Engineer: A small helical alanine sits at the heart of this site on a DUF7344 domain-containing protein from Haladaptatus. The binder is a nanobody, numbered sequentially rather than by an antibody scheme.

Target: MTNSPNVSDDTTAQLDQIFDILAHNHRRHALSYLIARDDGVASITELLECVGESAPDGVTGDTDSESTKNLQLSLTHIHLPKMDAAGIIDYDTRSETAHYHETRRLEQYLALAEKIGVQG

Starting nanobody: QVQLVESGGGLVQAGGSLRLSCAASGSIDVIFNMGWYRQAPGKQREVVATSLLRGSTYYADSVKGRFTISRDNDKNTVDLQMNNLKPEDTADYYCRAIELSVSRPIERYWGQGTQVTVSS

The predicted pose of the binder on its target:
Amino acid sequence: MTNSPNVSDDTTAQLDQIFDILAHNHRRHALSYLIARDDGVASITELLECVGESAPDGVTGDTDSESTKNLQLSLTHIHLPKMDAAGIIDYDTRSETAHYHETRRLEQYLALAEKIGVQG
Amino acid sequence: QVQLVESGGGLVQAGGSLRLSCAASGSIDVIFNMGWYRQAPGKQREVVATSLLRGSTYYADSVKGRFTISRDNDKNTVDLQMNNLKPEDTADYYCRAIELSVSRPIERYWGQGTQVTVSS
């Protein structure tokens, strides 16, 4: 019988999980868009557009459509599932939407990183 | 503890331009997002454009190519340059800021709004 589901006994695991989420540019951009939403909800199309702006049509293959397809696959099969498994979002593959849930520790790490800059 | 002050709204003919400005003041930690929302009569408030902390931007499809958001992190201001205005852009425009803090929960702020009327 657990009497303390609080954060103290999983601080290292939660820290690693949040850093894993924040370690990828596409996940940071998707989260930034979701956090900016009034209701925290976005479609996959909106997220693809946001992430595509941060990862312009570069030389990842022969065509831009192949690069866009790869971005869509990584977003829907890797990034969104990771954020969902971490409890940062609810990812509904049938409706193709994501719903950000306020995650205080993630937001604190973003605030701390911005205050201290990149010197550390 | 953050106060948002908007300016720049008014009446303009279709095809014209306006520049909205919003300044955040008060006891500020980290302003993560600043942006503009609008609400037309009888409609839900919708996002127009947001400027995220690391220079990422988002634009609603209806304004892409016509509106440009710019942000000054030193002054905590966000401007919206609106070009080629159309009657459907008529709305109350609201500044929104999202404050992150190391020690406090996320805070979300709204301005009072500024009216934009686009006549044909």
């Amino acid at each position: 019988m657990t009497n303390s589901p609080n954060v103290s006994d999983d601080t290292t695991a939660q820290l690693d999980q949040i850093f894993d989420i924040l370690a990828h540019n596409h996940r940071r951009h998707a989260l930034s868009y979701l956090i900016a939403r009034d209701d925290g909800v976005a479609s996959i199309t909106e997220l693809l557009e946001c992430v595509g702006e941060s990862a312009p049509d570069g030389v990842t293959g022969d065509t831009d459509s192949e690069s866009t397809k790869n971005l869509q696959l990584s977003l829907t099969h890797i990034h969104l599932p990771k954020m969902d498994a971490a409890g940062i979002i609810d990812y509904d593959t049938r409706s193709e939407t994501a719903h950000y849930h306020e995650t205080r520790r993630l937001e604190q790490y973003l605030a701390l990183a911005e205050k201290i800059g990149v010197q550390g | 503890q953050v106060q948002l002050v908007e300016s720049g709204g008014g009446l303009v003919q279709a095809g014209g331009s306006l520049r909205l400005s919003c300044a955040a003041s008060g006891s500020i930690d980290v302003i993560f997002n600043m942006g503009w929302y609008r609400q037309a009569p009888g409609k839900q408030r919708e996002v127009v454009a947001t400027s995220l902390l690391r220079g990422s931007t988002y634009y609603a499809d209806s304004v892409k190519g016509r509106f440009t958001i710019s942000r000054d992190n030193d002054k905590n201001t966000v401007d919206l340059q609106m070009n080629n205005l159309k009657p459907e852009d008529t709305a109350d425009y609201y500044c929104r800021a999202i404050e992150l803090s190391v020690s406090r929960p996320i805070e979300r702020y709204w301005g009072q709004g500024t009216q934009v009327t686009v006549s044909s």

How do they meet?

Analyst: Every structure and outcome here is a computational prediction, with no assay behind it. That alanine, target Ala36, lies against binder Asn33 and Ile98. CDR3 covers target Leu110, Ala111 and Leu112, while basic binder residues pair with target Asp38, Glu49, Glu102 and Glu114. Each candidate is compared with the baseline, the best design so far.

Engineer: What does Thr57Ile+Ser101Leu do, in CDR2 and CDR3?

Analyst: It is expected to reduce affinity. Originally, Thr57 grazes target Glu53, and Ser101 grazes target Gln108 and Ala111. Greasy side chains may suit these partly polar edges poorly, but the candidate cannot be placed reliably, and neither mutation can be singled out.

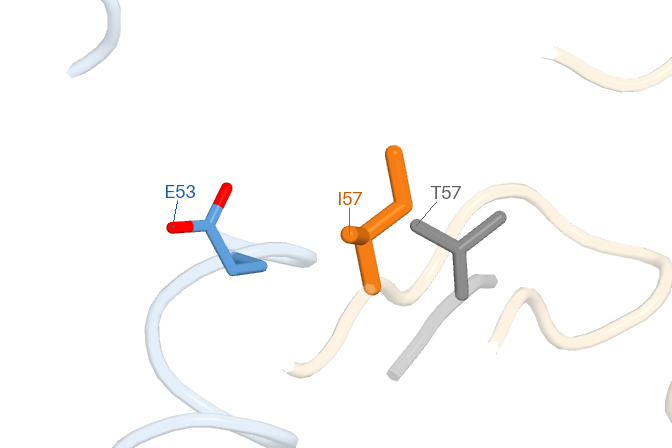
Thr57Ile beside target Glu53, with the old side chain gray, the new one orange and the target residue blue. These views use one predicted model apiece and draw its polar contacts as dashes; the text follows the consensus of the predictions, so the two can differ.

Engineer: And Arg54Asn, in CDR2?

Analyst: Predicted affinity is about unchanged, so arginine stays. Its salt bridge with target Glu114 gives way to a hydrogen bond with target His29, so one polar contact may compensate for the other.

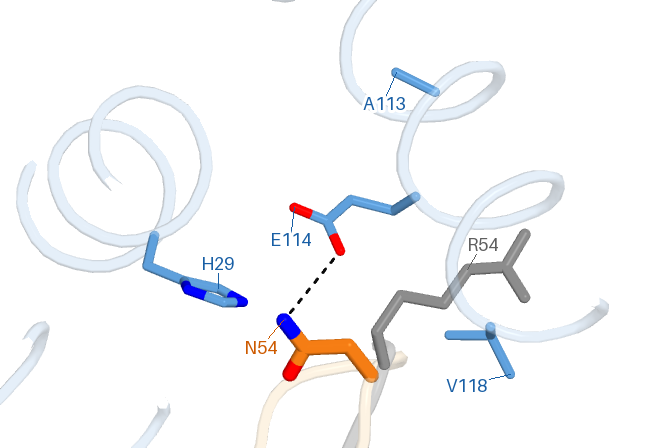
Arg54Asn with target His29, Ala113, Glu114 and Val118.

Engineer: How does Tyr58Asn+Leu100Tyr fare?

Analyst: Predicted affinity falls. In the baseline, CDR2's Tyr58 rests on target Tyr33, and CDR3's Leu100 on target Leu110 and Ala111. Asparagine gives up a ring, and tyrosine may crowd the leucine's place, though there is no dependable model of this complex to support either idea.

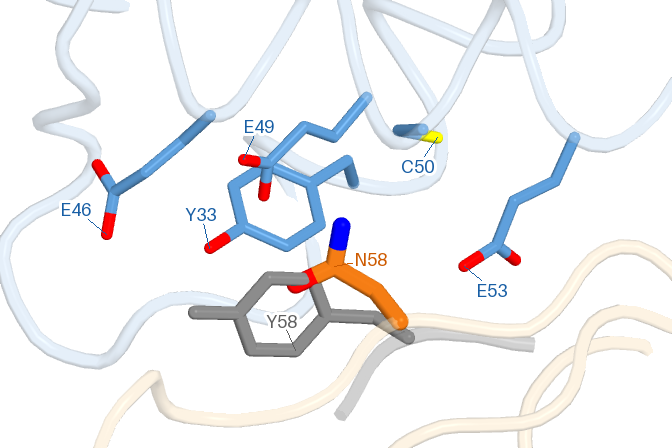
Tyr58Asn with target Tyr33, Glu46, Glu49, Cys50 and Glu53.

Engineer: What about Leu100Pro alone?

Analyst: It is predicted to diminish binding. Its placement is uncertain, but proline restricts the backbone and lacks leucine's reach, so it could distort CDR3 and uncover target Leu110 and Ala111.

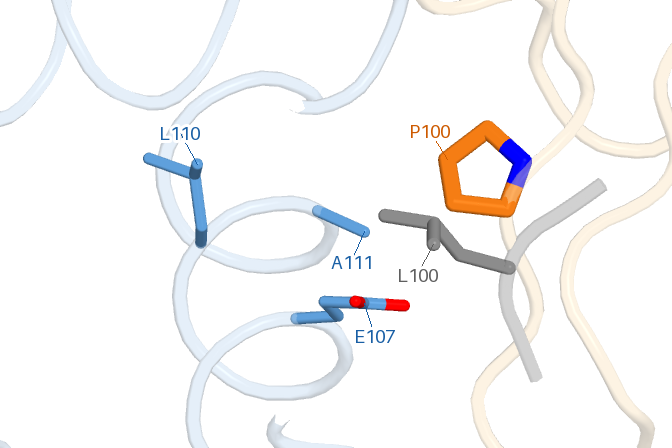
Leu100Pro with target Glu107, Leu110 and Ala111.

Engineer: And Val102Gln, further along CDR3?

Analyst: That is a predicted loss, leaving the starting design as the baseline. Val102 nestles against target Ala111 and Leu112, and its backbone hydrogen-bonds to target Gln108. A longer, polar side chain probably suits that nonpolar patch poorly, although no trustworthy arrangement emerges for the candidate.

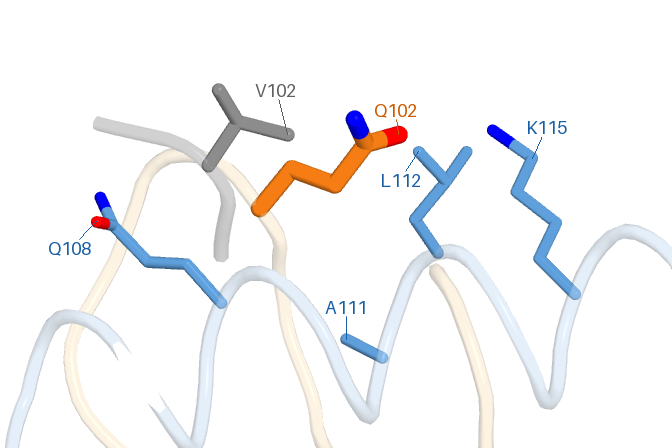
Val102Gln with target Gln108, Ala111, Leu112 and Lys115.

Engineer: What happens with Ser56Gly+Tyr58Phe, both in CDR2?

Analyst: Predicted affinity rises, and this becomes the baseline. Phe58 keeps the contact with target Tyr33 and also lies against target Glu46 and Glu49. Position 56 shifts its light touch from target His29 to Cys50 and Ser54. Binder Leu52 now reaches target Cys50, and binder Phe32 reaches target Ala36. Shedding hydroxyl groups may let the loop settle closer, but the credit belongs to the pair.

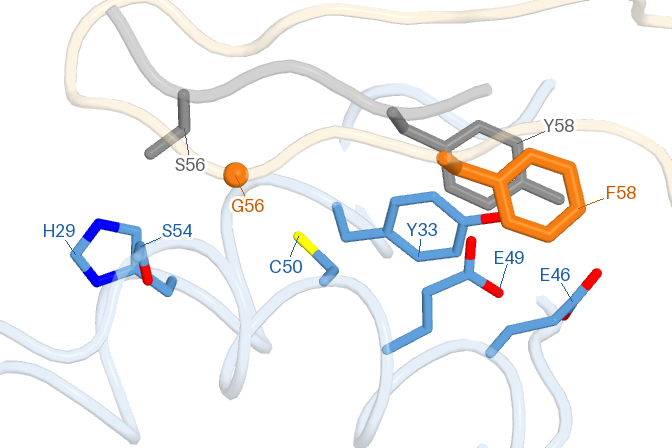
Ser56Gly+Tyr58Phe with target His29, Tyr33, Glu46, Glu49, Cys50 and Ser54.

Engineer: What about Ile106Lys, in CDR3?

Analyst: It is expected to enhance affinity and is carried forward. Isoleucine merely leans on target Glu107, whereas lysine forms salt bridges with target Glu102 and Glu107 and touches target Ile35. A hydrocarbon stem with a positive tip seems well matched to a nonpolar spot bordered by acids. Binder Arg108 also gains a salt bridge with target Asp38.

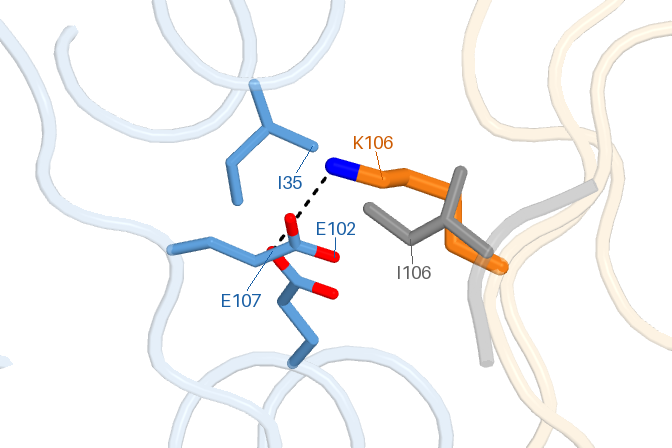
Ile106Lys with target Ile35, Glu102 and Glu107.

Engineer: How does Arg54Asn behave on this baseline?

Analyst: Here predicted affinity is lower. Asparagine again hydrogen-bonds to target His29, giving up the salt bridge with target Glu114. In this baseline the arginine also lies against that glutamate, so there may be more to lose than before.

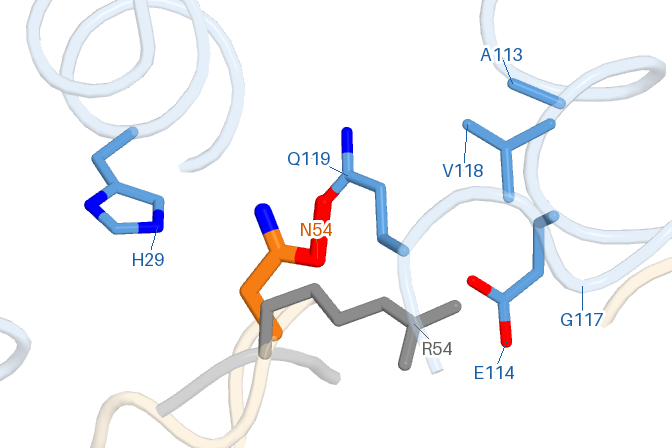
Arg54Asn with target His29, Glu114 and nearby residues.

Engineer: And Ser101Glu, in CDR3?

Analyst: It is predicted to diminish binding. Like serine, glutamate only brushes target Gln108 and Ala111, and it approaches target Arg104 without forming a salt bridge. Binder Ser103 loses its backbone hydrogen bond to that arginine. Unpaired negative charge may be costly against so acidic a target.

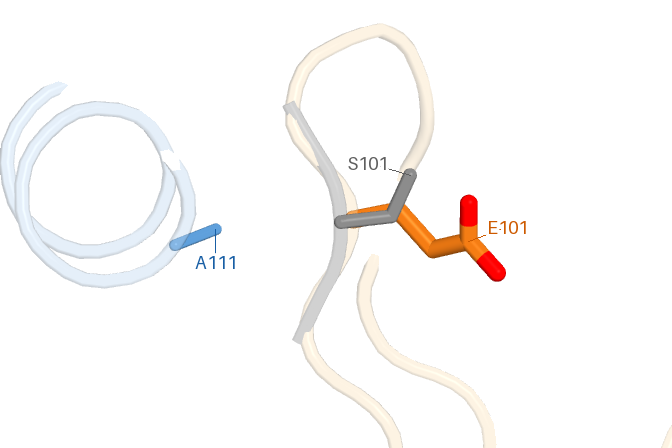
Ser101Glu beside target Ala111.

Engineer: What does Phe32Leu do, in CDR1?

Analyst: It brings a predicted gain and joins the baseline. Just before this mutation, the phenylalanine rests only on target Ser32, while leucine reaches target Ile35 as well. The smaller side chain may fit this helix face more easily than a rigid ring.

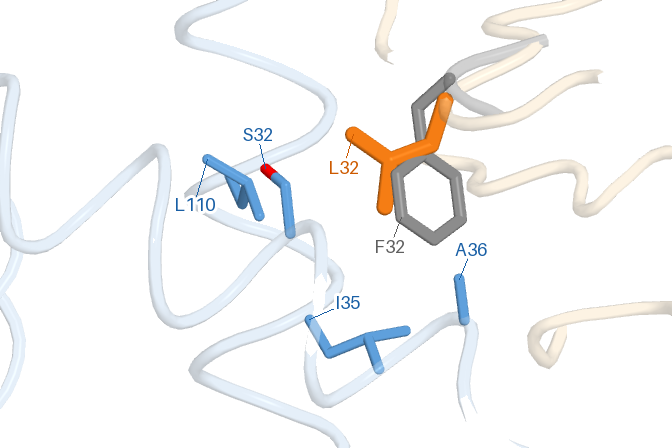
Phe32Leu with target Ser32, Ile35, Ala36 and Leu110.

Engineer: What about Arg54Ser?

Analyst: Predicted affinity holds about level, and arginine is retained. Serine abandons target Glu114, but touches target His29 and hydrogen-bonds to the target's own Ser54. The salt bridge therefore appears replaceable when other contacts make up for it.

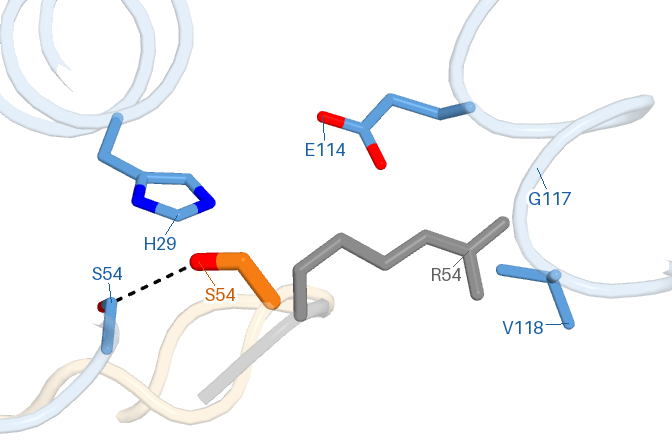
Arg54Ser with target His29, Ser54, Glu114, Gly117 and Val118.

Engineer: And Thr57Ile by itself?

Analyst: Little change in affinity is predicted, so threonine stays. Its hydrogen bond to target Glu53 is replaced by glancing contacts, while the CDR3 backbone gains hydrogen bonds to target Arg104. This casts suspicion on Ser101Leu in the earlier pair, though the baseline differs.

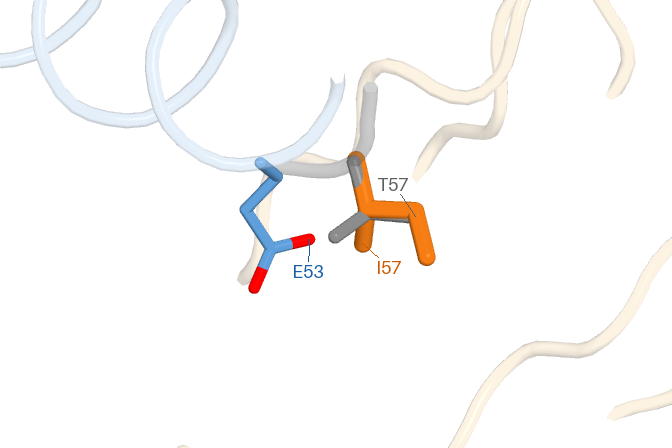
Thr57Ile beside target Glu53.

Engineer: How does Lys106Asn fare?

Analyst: Predicted affinity falls. Asparagine hydrogen-bonds to target Glu107, but the salt bridges to that residue and target Glu102 disappear. Polarity alone seems a poor substitute for lysine's charge and reach.

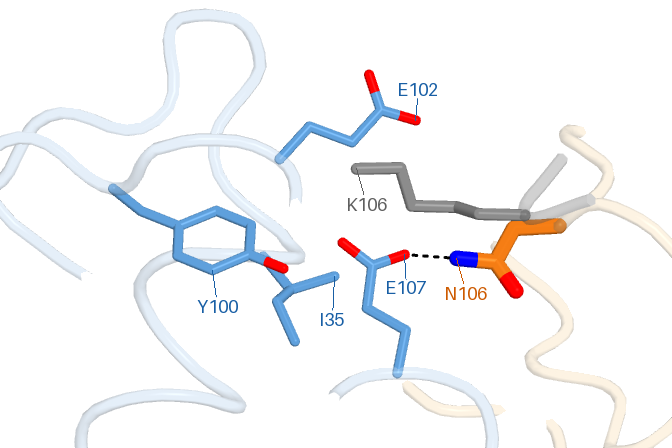
Lys106Asn with target Ile35, Tyr100, Glu102 and Glu107.

Engineer: What does Ser101Glu do now that the binder carries Leu32?

Analyst: It is again expected to reduce affinity. Either side chain only skims target Gln108 and Ala111, and this time binder Arg96 loses its hydrogen bond to the backbone of target Ala36. A different bond breaks in each case, so the added charge is a plausible common cause, but the contacts do not settle it.

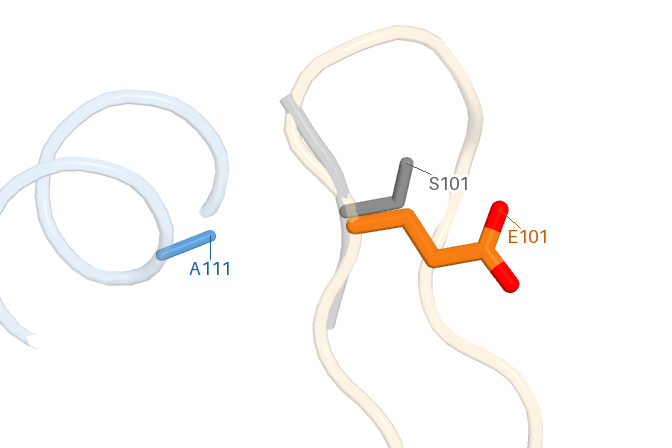
Ser101Glu next to target Ala111.

Engineer: And Leu32Asn?

Analyst: Predicted affinity is much the same, and leucine remains. Asparagine trades packing against target Ser32 and Ile35 for hydrogen bonds to target Ser32 and Glu114, while binder Arg54 loses its salt bridge. Since the two side chains are similar in size, fit may matter more here than hydrophobicity.

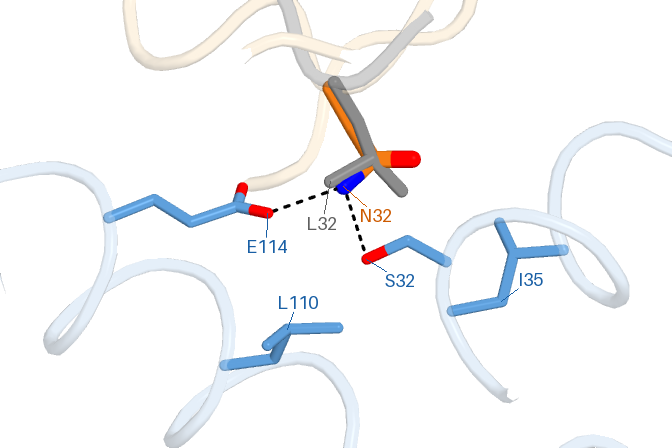
Leu32Asn with target Ser32, Ile35, Leu110 and Glu114.

Engineer: What about Asn33Val+Ser103Thr, in CDR1 and CDR3?

Analyst: The pair is predicted to boost binding and becomes the baseline. Valine covers target Ala36 as asparagine does, but offers its methyl group a nonpolar partner. Position 103 goes from grazing target Arg104 to making a backbone hydrogen bond with it, and binder Ile98 extends onto target Ile35. Either mutation, or both, could be responsible.

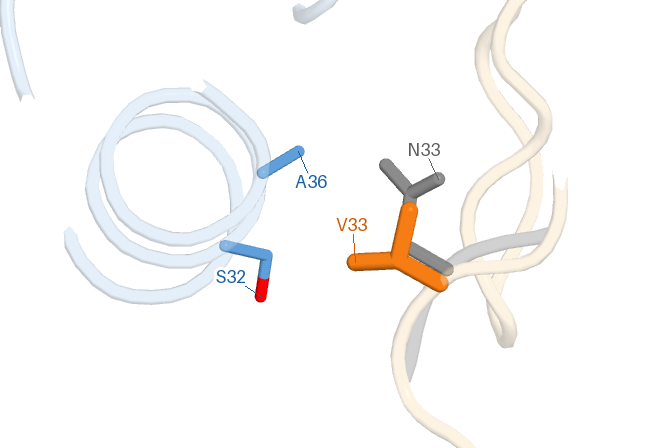
Asn33Val with target Ser32 and Ala36.

Engineer: What happens with Leu52Tyr+Ile98Ser, in CDR2 and CDR3?

Analyst: Predicted affinity is lower. Leu52 fits among target His29, Ser32, Tyr33 and Cys50, whereas tyrosine keeps Tyr33 and shifts toward target Ala36 and Arg37. Serine hardly reaches target Ala36 and gives up isoleucine's hold on target Ile35. One replacement may be too large and the other too small, but their effects cannot be separated.

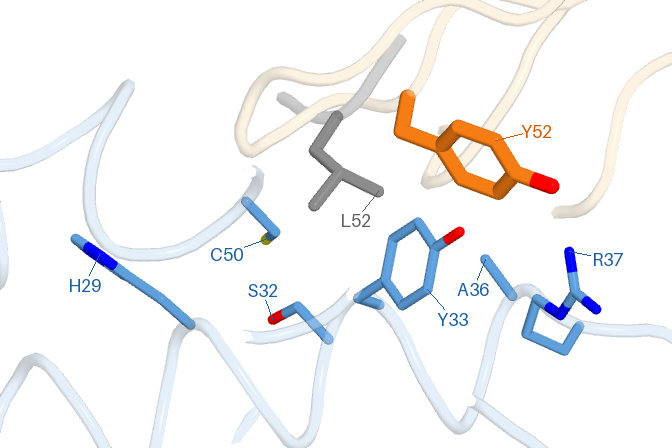
Leu52Tyr with target His29, Ser32, Tyr33, Ala36, Arg37 and Cys50.

Engineer: And Leu53Pro+Ile98Tyr, in the same loops?

Analyst: This is a predicted loss, which the contacts do not readily explain. Proline still touches target Glu114, and tyrosine keeps target Ile35 and Ala36, even adding a hydrogen bond to the former's backbone. Binder Tyr37 does lose its hydrogen bond to target Asp38, and loop strain or crowding may contribute.

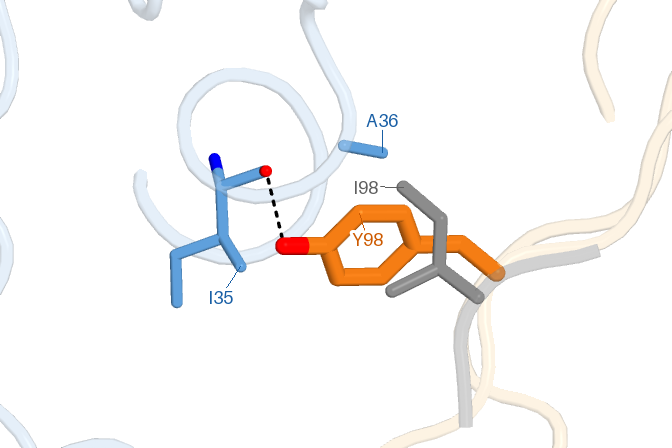
Ile98Tyr with target Ile35 and Ala36.

Engineer: How about Leu53Arg+Lys106Gly?

Analyst: It is expected to reduce affinity. Arginine lies against target Glu114 as leucine does, without forming a salt bridge. Glycine makes no lasting contact, forfeiting the bridges to target Glu102 and Glu107. That echoes Lys106Asn, although Leu53Arg may share the cost.

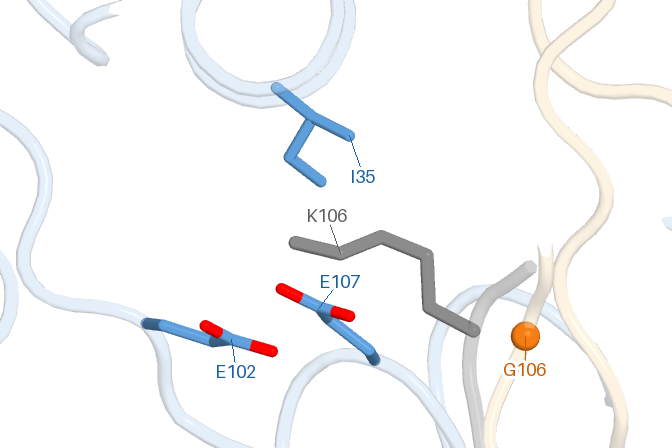
Lys106Gly with target Ile35, Glu102 and Glu107.

Engineer: Which design comes out best overall?

Analyst: It is the one carrying Phe32Leu+Asn33Val+Ser56Gly+Tyr58Phe+Ser103Thr+Ile106Lys. Its predicted affinity is far higher than the starting design's, and its interface is modelled with confidence.

Final nanobody: QVQLVESGGGLVQAGGSLRLSCAASGSIDVILVMGWYRQAPGKQREVVATSLLRGGTFYADSVKGRFTISRDNDKNTVDLQMNNLKPEDTADYYCRAIELSVTRPKERYWGQGTQVTVSS

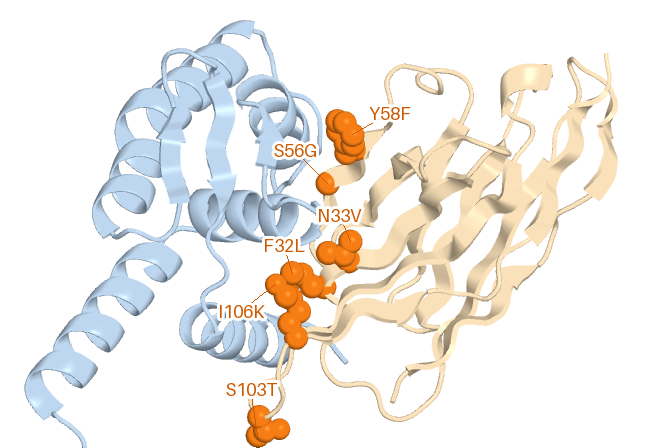
The final complex, with the target pale blue, the binder pale orange and side chains that differ from the start as orange spheres.

Engineer: So what does this target want from a binder?

Analyst: The predictions favor moderately sized nonpolar side chains against its helices. Binder Leu32, Val33 and Ile98 cover target Ser32, Ile35 and Ala36. Binder Leu52 and the aromatic Phe58 meet target Tyr33, with Gly56 in the same loop. Binder Leu100 and Val102 cover target Leu110 through Leu112, beside the backbone hydrogen bond from binder Thr103 to target Arg104.

Around that core, they favor positive charges that reach the target's acids. The clearest case is binder Lys106, between target Glu102 and Glu107, while binder Lys64, Arg96 and Arg108 make further salt bridges. There is some latitude: the binder tolerates asparagine at 32, serine at 54 and isoleucine at 57.

The predictions argue against proline at binder position 100, glutamate at 101, glutamine at 102 and an uncharged residue at 106. Less certainly, because the evidence comes from paired mutations, they also discourage a bulky ring at 52 or 100 and a large change of size at 98.